Mutating a minibinder against a Nitrosopumilus UspA domain

A tryptophan is the most distinctive residue of this site on the UspA domain protein from Nitrosopumilus. It sits in a helical stretch rich in aromatic side chains, which the 91-residue starting binder met mainly with its first and third helices. All structures and outcomes here were computed, not measured.

Target sequence: MITRKIKKIVIPYDGSIYSKHAFDMALNLAQKYNSKLILLTCIEKINGSWYGKEFSHLYQKDVKNYREKILKETSKLELISKKKKISTTTKIFVTDSIVEQILSFTKSTKADMIVMGSHGRSGIDKLILGSIANGVVQRSKIPVLVVR

Starting binder: SDPLVIRLKIPIEVYKLVQRFRKADVEEQKRVIREYKRAEREYIEIYEEMKADPNVSEEDKESMRLLLKMVDKIRKKLEREYRERKRREGL

Structure prediction before any mutation:
């Protein structure tokens, strides 16, 4: 389809500077195309308590705190979008695979585009595309805009 | 860097190493333990950086300390399991 409308944009968000830059870019696009935005946070699941309840408990406590932090941050981003008359919602998933969850979510919601940061909060150098962005770019069936 | 995000990544990396250890033969288990020790040294370096950073809260430093204590405990368990397997298999 040569003239695809951009009605829905999915933005993987992890609170990193890269994901914040991705939101800024997506908001600019949404203003031009009158798109809806979905901020998508994926948290990797640790299955089972194979090495004890203490380890699982520590992880689940941090997951809960992270979820709360993300909701607080994305509420501010949603307000920014609202002031510019752009509908923005937030979805958070706990998943076995972040790449798979992003791809599955974009398919189920019929998103038109993914706008994502080049890296997450990892210490990976600017010279390499982060593993999540790389996986999404290689496998997505819809346009992906990678933002630095 | 956000201490909470760093703390979220460590359990995932450890979990993947443990899962690999469980599926491994004896030679691969030895390699997994070496990789685990290398990762653990990196986590300790991150913790030392956190302790020197005035913007990292005492609560975040304590949470990281507790996490590293569990990382050490898991490594010792893997090392014990590896030694026991070698003994059982006559290696």
């Amino acid at each position: 389809m040569i003239t695809r409308k951009i009605k829905k944009i999915v933005i993987p968000y992890d609170g990193s500077i890269y994901s914040k830059h991705a939101f800024d870019m997506a908001l600019n696009l949404a203003q031009k195309y009158n798109s809806k935005l979905i901020l998508l946070t994926c948290i990797e699941k640790i299955n089972g308590s194979w090495y004890g309840k203490e380890f699982s408990h520590l992880y689940q406590k941090d997951v809960k705190n992270y979820r709360e932090k993300i909701l607080k941050e994305t509420s501010k981003l949603e307000l920014i979008s609202k002031k510019k008359k752009i509908s923005t919602t937030t979805k958070i998933f706990v998943t076995d695979s972040i790449v798979e969850q992003i791809l599955s979510f974009t398919k189920s919601t019929k998103a038109d585009m993914i706008v994502m940061g080049s890296h997450g909060r990892s210490g990976i150098d600017k010279l390499i595309l982060g593993s999540i962005a790389n996986g999404v770019v290689q496998r997505s069936k819809i346009p992906v805009l990678v933002v630095r | 860097s956000d201490p909470l995000v760093i703390r979220l990544k460590i359990p995932i990396e450890v979990y993947k190493l443990v899962q690999r250890f469980r599926k491994a033969d004896v030679e691969e288990q030895k390699r997994v333990i070496r990789e685990y020790k290398r990762a653990e040294r990196e986590y300790i370096e991150i913790y030392e950086e956190m302790k020197a950073d005035p913007n990292v809260s005492e609560e975040d430093k304590e949470s990281m300390r507790l996490l590293l204590k569990m990382v050490d405990k898991i490594r010792k368990k893997l090392e014990r399991e590896y030694r026991e397997r070698k003994r059982r298999e006559g290696l």

The first candidate was Arg7Glu/Ile12Val. In binder helix 1, Arg7 formed a salt bridge with target Asp62, and Ile12 lay against target Glu44 and Tyr59. Predicted affinity fell far below that of the starting design, the first incumbent. No reliable pose emerged. Glutamate facing aspartate would be repulsive, though the shorter valine may also have contributed.

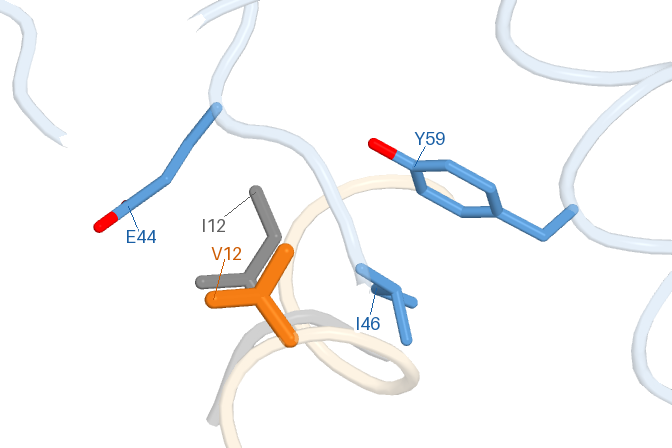
Ile12Val, with the old side chain gray, the new one orange, and target Glu44, Ile46 and Tyr59 blue. These views use one predicted model apiece and draw its polar contacts as dashes; the description keeps to bonds found in a majority of the models.

In Leu4Thr/Arg22Phe, both in helix 1, the leucine had rested on target Asp62, Asn65 and Tyr66, and the arginine on target Trp50. Judged against the incumbent, predicted binding was diminished. Phe22 kept the tryptophan contact, but Thr4 only grazed Tyr66, suggesting a cost in buried surface that new contacts elsewhere did not repay.

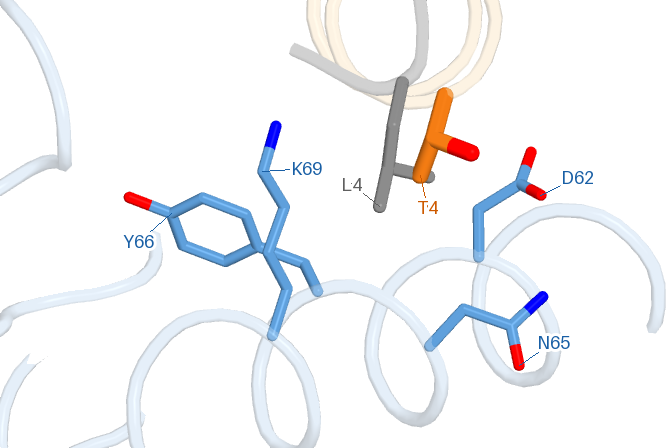
Leu4Thr beside target Asp62, Asn65, Tyr66 and Lys69.

Val5Trp/Leu8Arg replaced a valine touching target Arg121 and a leucine nestled among target Tyr59, Asp62, Val63 and Tyr66. The prediction flagged a large affinity loss. The binder could not be placed with confidence; a charge in that mostly nonpolar cradle, or tryptophan's bulk, might be responsible.

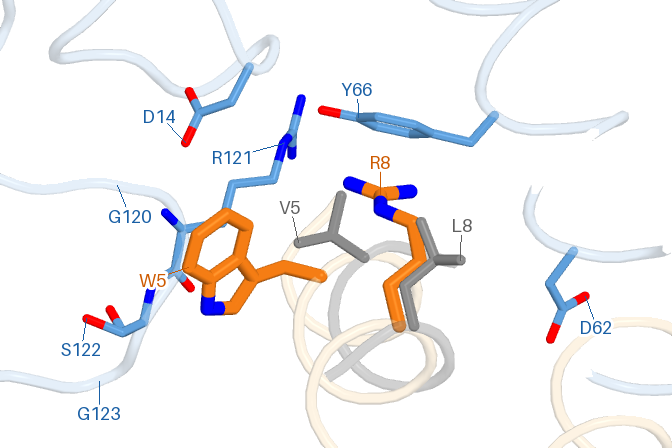
Leu8Arg and Val5Trp laid onto the earlier pose, near target Asp62, Tyr66, Arg121 and Ser122.

Ile12Met/Glu81Lys changed the isoleucine against target Glu44 and Tyr59, and a helix 3 glutamate that brushed target Tyr51. The pair weakened predicted affinity. Met12 kept Glu44 but traded Tyr59 for Ile46, Lys81 made no lasting contact, and binder Ile74 left target Phe55. Flexible methionine may have fitted less well than branched isoleucine.

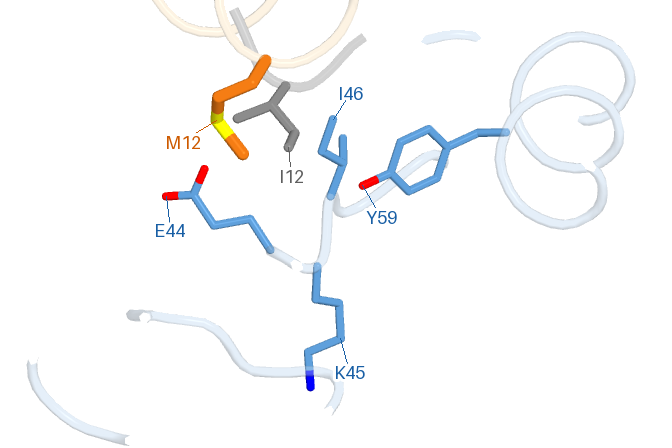
Ile12Met with target Glu44, Lys45, Ile46 and Tyr59.

Leu4Phe/Gln19Gly altered the leucine on target Asp62, Asn65 and Tyr66, and a helix 1 glutamine at the edge of target Trp50. Relative to the incumbent, modelled binding declined. Phe4 lost Asp62, and Gly19 held no contact. The ring may have fitted poorly, or glycine may have loosened the helix.

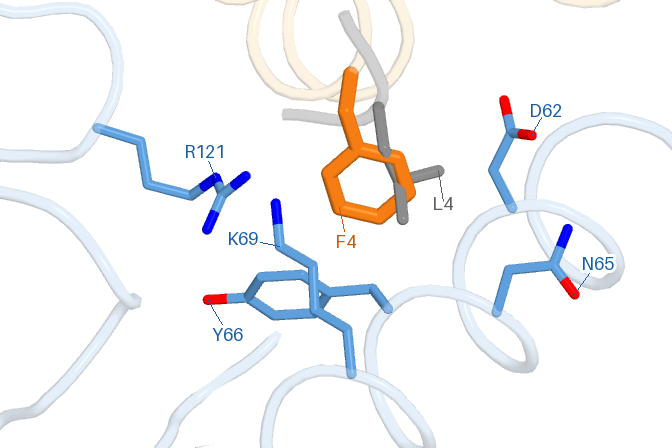
Leu4Phe among target Asp62, Asn65, Tyr66, Lys69 and Arg121.

Leu8Phe/Lys77Leu exchanged the leucine cradled by target Tyr59, Asp62, Val63 and Tyr66, and a helix 3 lysine lying on target Tyr51. A large loss of affinity was predicted, with no trustworthy pose. Since arginine at position 8 had accompanied the same result, that space may suit leucine's size, although neither replacement was tested alone.

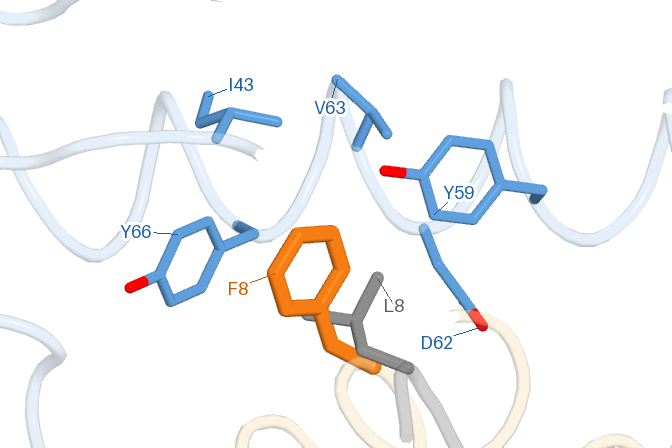
Leu8Phe with target Ile43, Tyr59, Asp62, Val63 and Tyr66.

Next came Tyr15Leu/Leu78Tyr. In helix 1, Tyr15 lay on target Ile46 and Asn47 and hydrogen-bonded to the Asn47 backbone; in helix 3, Leu78 touched target Tyr51. Predicted affinity stayed about as it was, and the incumbent remained. Leu15 met Ile46 and Tyr51, Tyr78 skimmed Trp50, and binder Pro11 reached Ile46. Nonpolar contact perhaps offset the lost hydrogen bond.

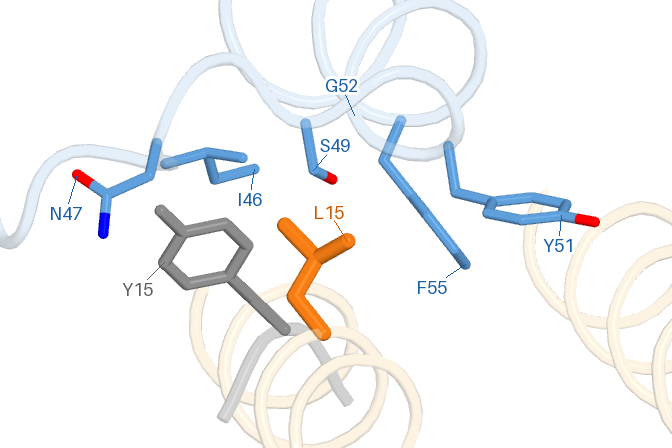
Tyr15Leu near target Ile46, Asn47, Tyr51 and Phe55.

Gln19Glu/Leu78Met changed the glutamine bordering target Trp50 and the leucine on target Tyr51. Against the incumbent, computed binding was essentially unchanged. Glu19 made no steady contact and Met78 settled on Trp50, apparently exchanging one aromatic surface for an equivalent one.

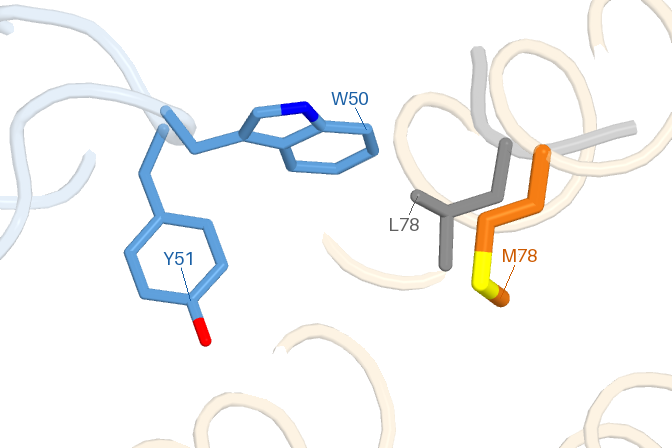
Leu78Met with target Trp50 and Tyr51.

Leu78Ile/Glu81Lys replaced helix 3 residues that both touched target Tyr51, the glutamate only lightly. The prediction indicated little or no change in affinity. Neither new side chain held onto the target, so these contacts seemed dispensable. That also made Met12 the likelier cause of the earlier decline involving Lys81.

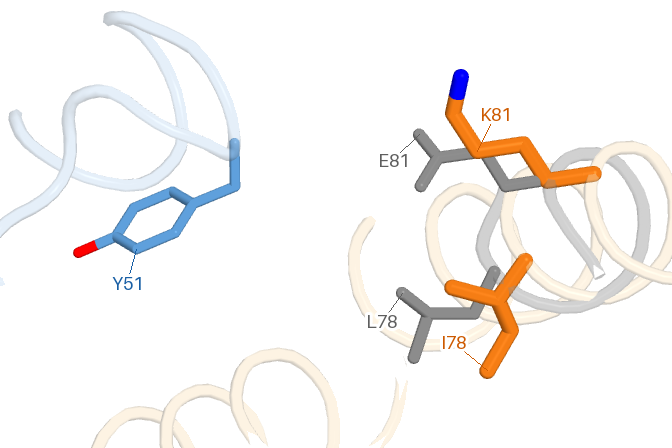
Leu78Ile and Glu81Lys beside target Tyr51.

Arg7His/Arg22Tyr removed the arginines that paired with target Asp62 and leaned on target Trp50, respectively. Predicted affinity weakened. His7 touched Leu58 and hydrogen-bonded to Asp62, Tyr22 stayed on Trp50, and binder Tyr15 gained target Tyr51. A largely neutral histidine may be a poor substitute for the salt bridge, though both aromatics tried at position 22 also appeared in weaker candidates.

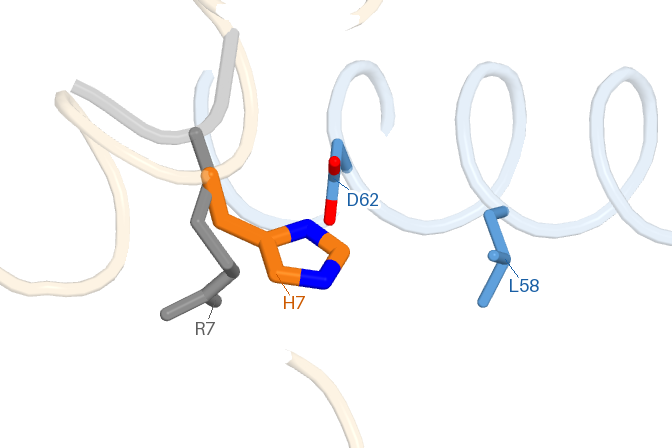
Arg7His with target Leu58 and Asp62.

Pro11Leu/Glu13Gln changed a helix 1 proline resting on target Phe55 and Tyr59, and a glutamate with no steady target contact. Judged against the incumbent, predicted binding improved greatly, and this candidate took its place. Leu11 kept both aromatics and added Leu58, while Gln13 brushed Ile124. Binder Tyr15 gained packing and a backbone hydrogen bond with target Tyr51, and binder Leu78 reached Trp50, although binder Arg7, Ile12 and Ile74 shed some packing. Leucine plausibly filled the hydrophobic patch better and restored the helical backbone hydrogen bond that proline cannot donate, but its effect was not separated from that of Gln13.

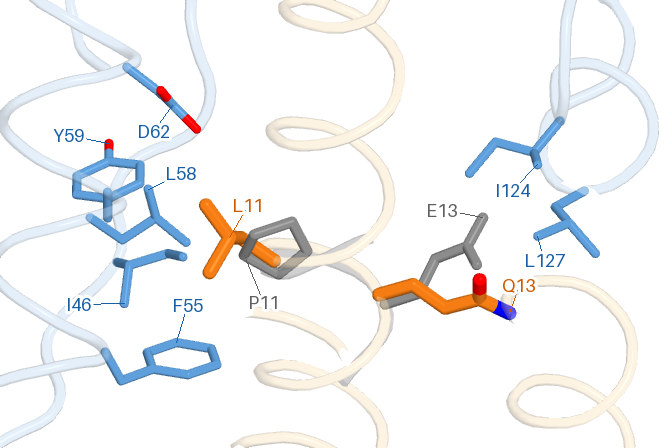
Pro11Leu and Glu13Gln with target Phe55, Leu58, Tyr59 and Ile124.

On that background came Tyr15Trp/Met70Arg. Tyr15 contacted target Ile46, Asn47 and Tyr51, and Met70, in helix 3, covered target Glu54, Phe55 and Leu58. The prediction pointed to an affinity loss. Trp15 kept the hydrogen bonds but no longer packed against Asn47. Arg70 formed a salt bridge with Glu54 but left Phe55 and Leu58, and binder Leu67 also lost Leu58. A charge beside this nonpolar patch, or the larger ring, may have been unfavorable.

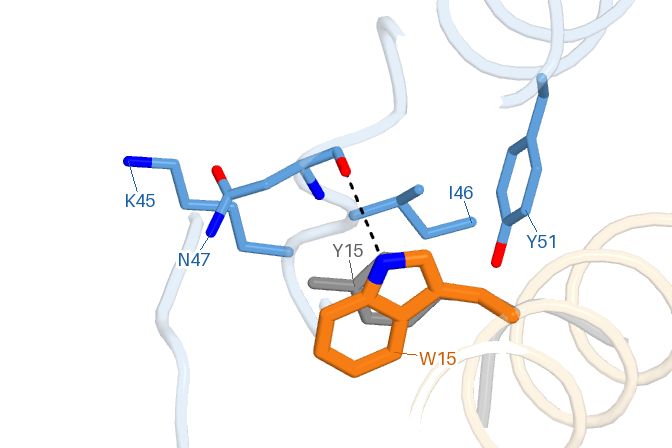
Tyr15Trp with target Lys45, Ile46, Asn47 and Tyr51.

Lys9Gln/Met70Ala replaced a helix 1 lysine, by then lying on target Ile124, and the methionine over target Glu54, Phe55 and Leu58. Predicted affinity improved, making this the incumbent. Gln9 only skimmed Arg121 and Ser122, and Ala70 only skimmed Phe55 and Leu58. However, binder Lys73 regained a salt bridge with target Glu54, binder Ile74 returned to Tyr51, and binder Arg7 packed against Asp62 again. Alanine may have let helix 3 settle, or removing a positive charge near Arg121 may have helped.

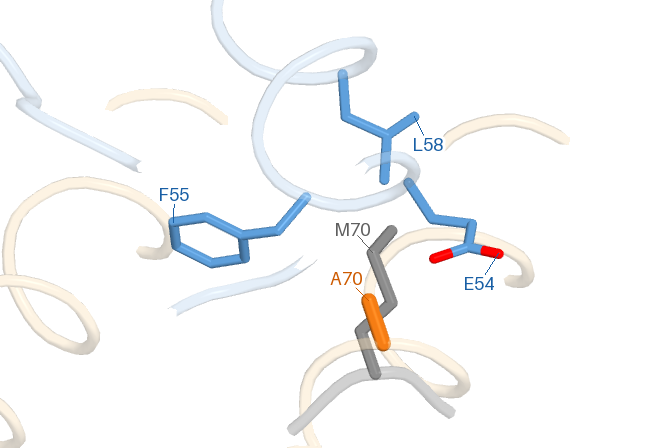
Met70Ala with target Glu54, Phe55 and Leu58.

Asp2Ala/Tyr15Trp altered a loop aspartate paired with target Lys69, and the tyrosine against target Ile46, Asn47 and Tyr51. Compared with the new incumbent, modelled binding was diminished. Ala2 lost the salt bridge. Trp15 again gave up packing on Asn47, though it and binder Gln19 each added a hydrogen bond to Tyr51. Either the missing charge pair or tryptophan's fit could explain the decline.

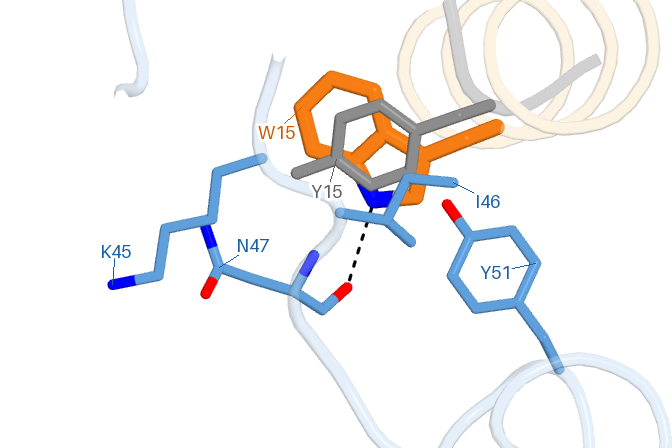
Tyr15Trp beside target Lys45, Ile46, Asn47 and Tyr51.

Leu11Arg/Leu66Tyr changed the binder leucine on target Phe55, Leu58 and Tyr59, and a helix 3 leucine on target Leu58. The prediction flagged a large affinity loss. Arg11 kept those neighbors, hydrogen-bonded to the Phe55 backbone and formed a salt bridge with Asp62. Binder Tyr66 shifted to target Glu54, binder Leu67 moved from Leu58 to Phe55, and binder Arg7 lost its packing on Asp62. Burying a charge and uncovering Leu58 probably outweighed the new polar bonds.

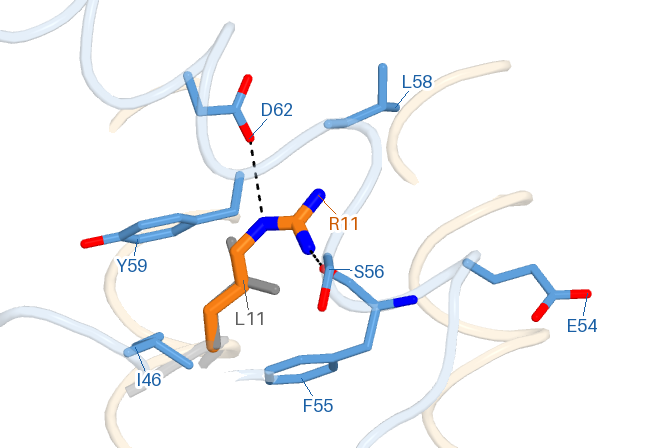
Leu11Arg with target Phe55, Leu58, Tyr59 and Asp62.

Tyr15Phe/Arg22Lys trimmed the tyrosine against target Ile46, Asn47 and Tyr51, and the arginine on target Trp50. Predicted affinity was about the same, so the incumbent stood. Phe15 kept packing on Ile46 and Tyr51 without the hydrogen bonds, Lys22 stayed on Trp50, and binder Gln19 bonded to Tyr51. As with leucine, packing at position 15 seemed to matter more than hydrogen bonding.

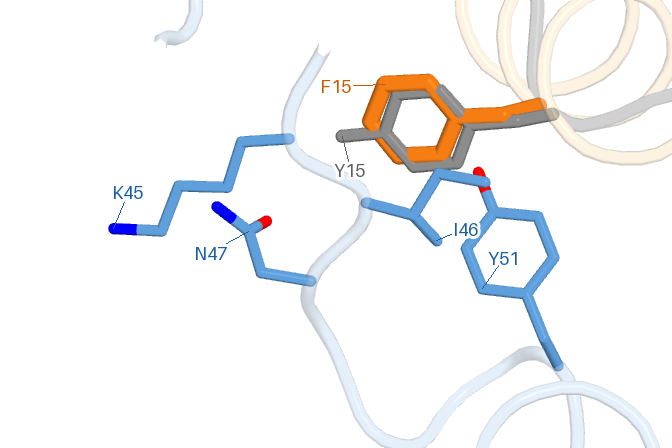
Tyr15Phe with target Lys45, Ile46, Asn47 and Tyr51.

The best design overall carried Lys9Gln/Pro11Leu/Glu13Gln/Met70Ala. It had a confidently modelled interface and was predicted to bind far better than the start.

Final binder: SDPLVIRLQILIQVYKLVQRFRKADVEEQKRVIREYKRAEREYIEIYEEMKADPNVSEEDKESMRLLLKAVDKIRKKLEREYRERKRREGL

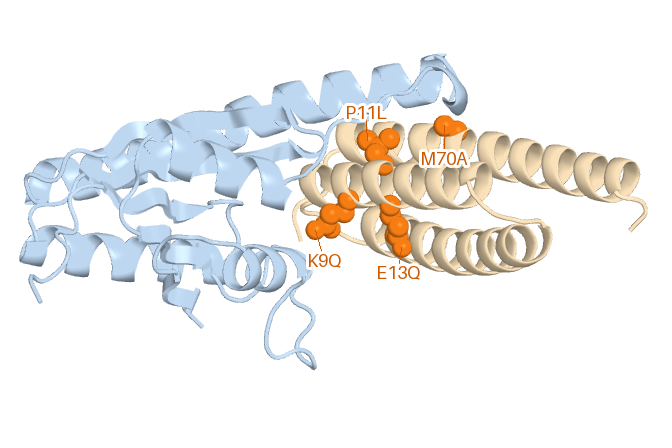
The final complex, target pale blue and binder pale orange, with side chains that differ from the start as orange spheres.

Bearing in mind that mutations came in pairs, the predictions favored nonpolar cover of the target's helical face. That meant leucine at binder position 4 against target Asn65 and Tyr66, at 8 against Val63 and Tyr66, and at 11 against Phe55, Leu58 and Tyr59. Binder Ile12 lay on target Glu44, binder Leu66 and Leu67 covered Leu58, and binder Ile74 spanned Trp50, Tyr51 and Phe55. Binder position 15 accepted tyrosine, phenylalanine or leucine, 22 accepted arginine or lysine, and 78 was permissive. Alanine at 70 with glutamine at 9 was preferred.

Around this core, the favored design retained salt bridges from binder Asp2, Arg7, Lys16 and Lys73 to target Lys69, Asp62, Glu44 and Glu54, respectively. The predictions argued against arginine at binder positions 8, 11 and 70, against giving up Arg7, and against tryptophan at 15 or aromatic rings at 4, 8, 22 and 66. Extra polar bonds did not appear to compensate for disturbed hydrophobic packing.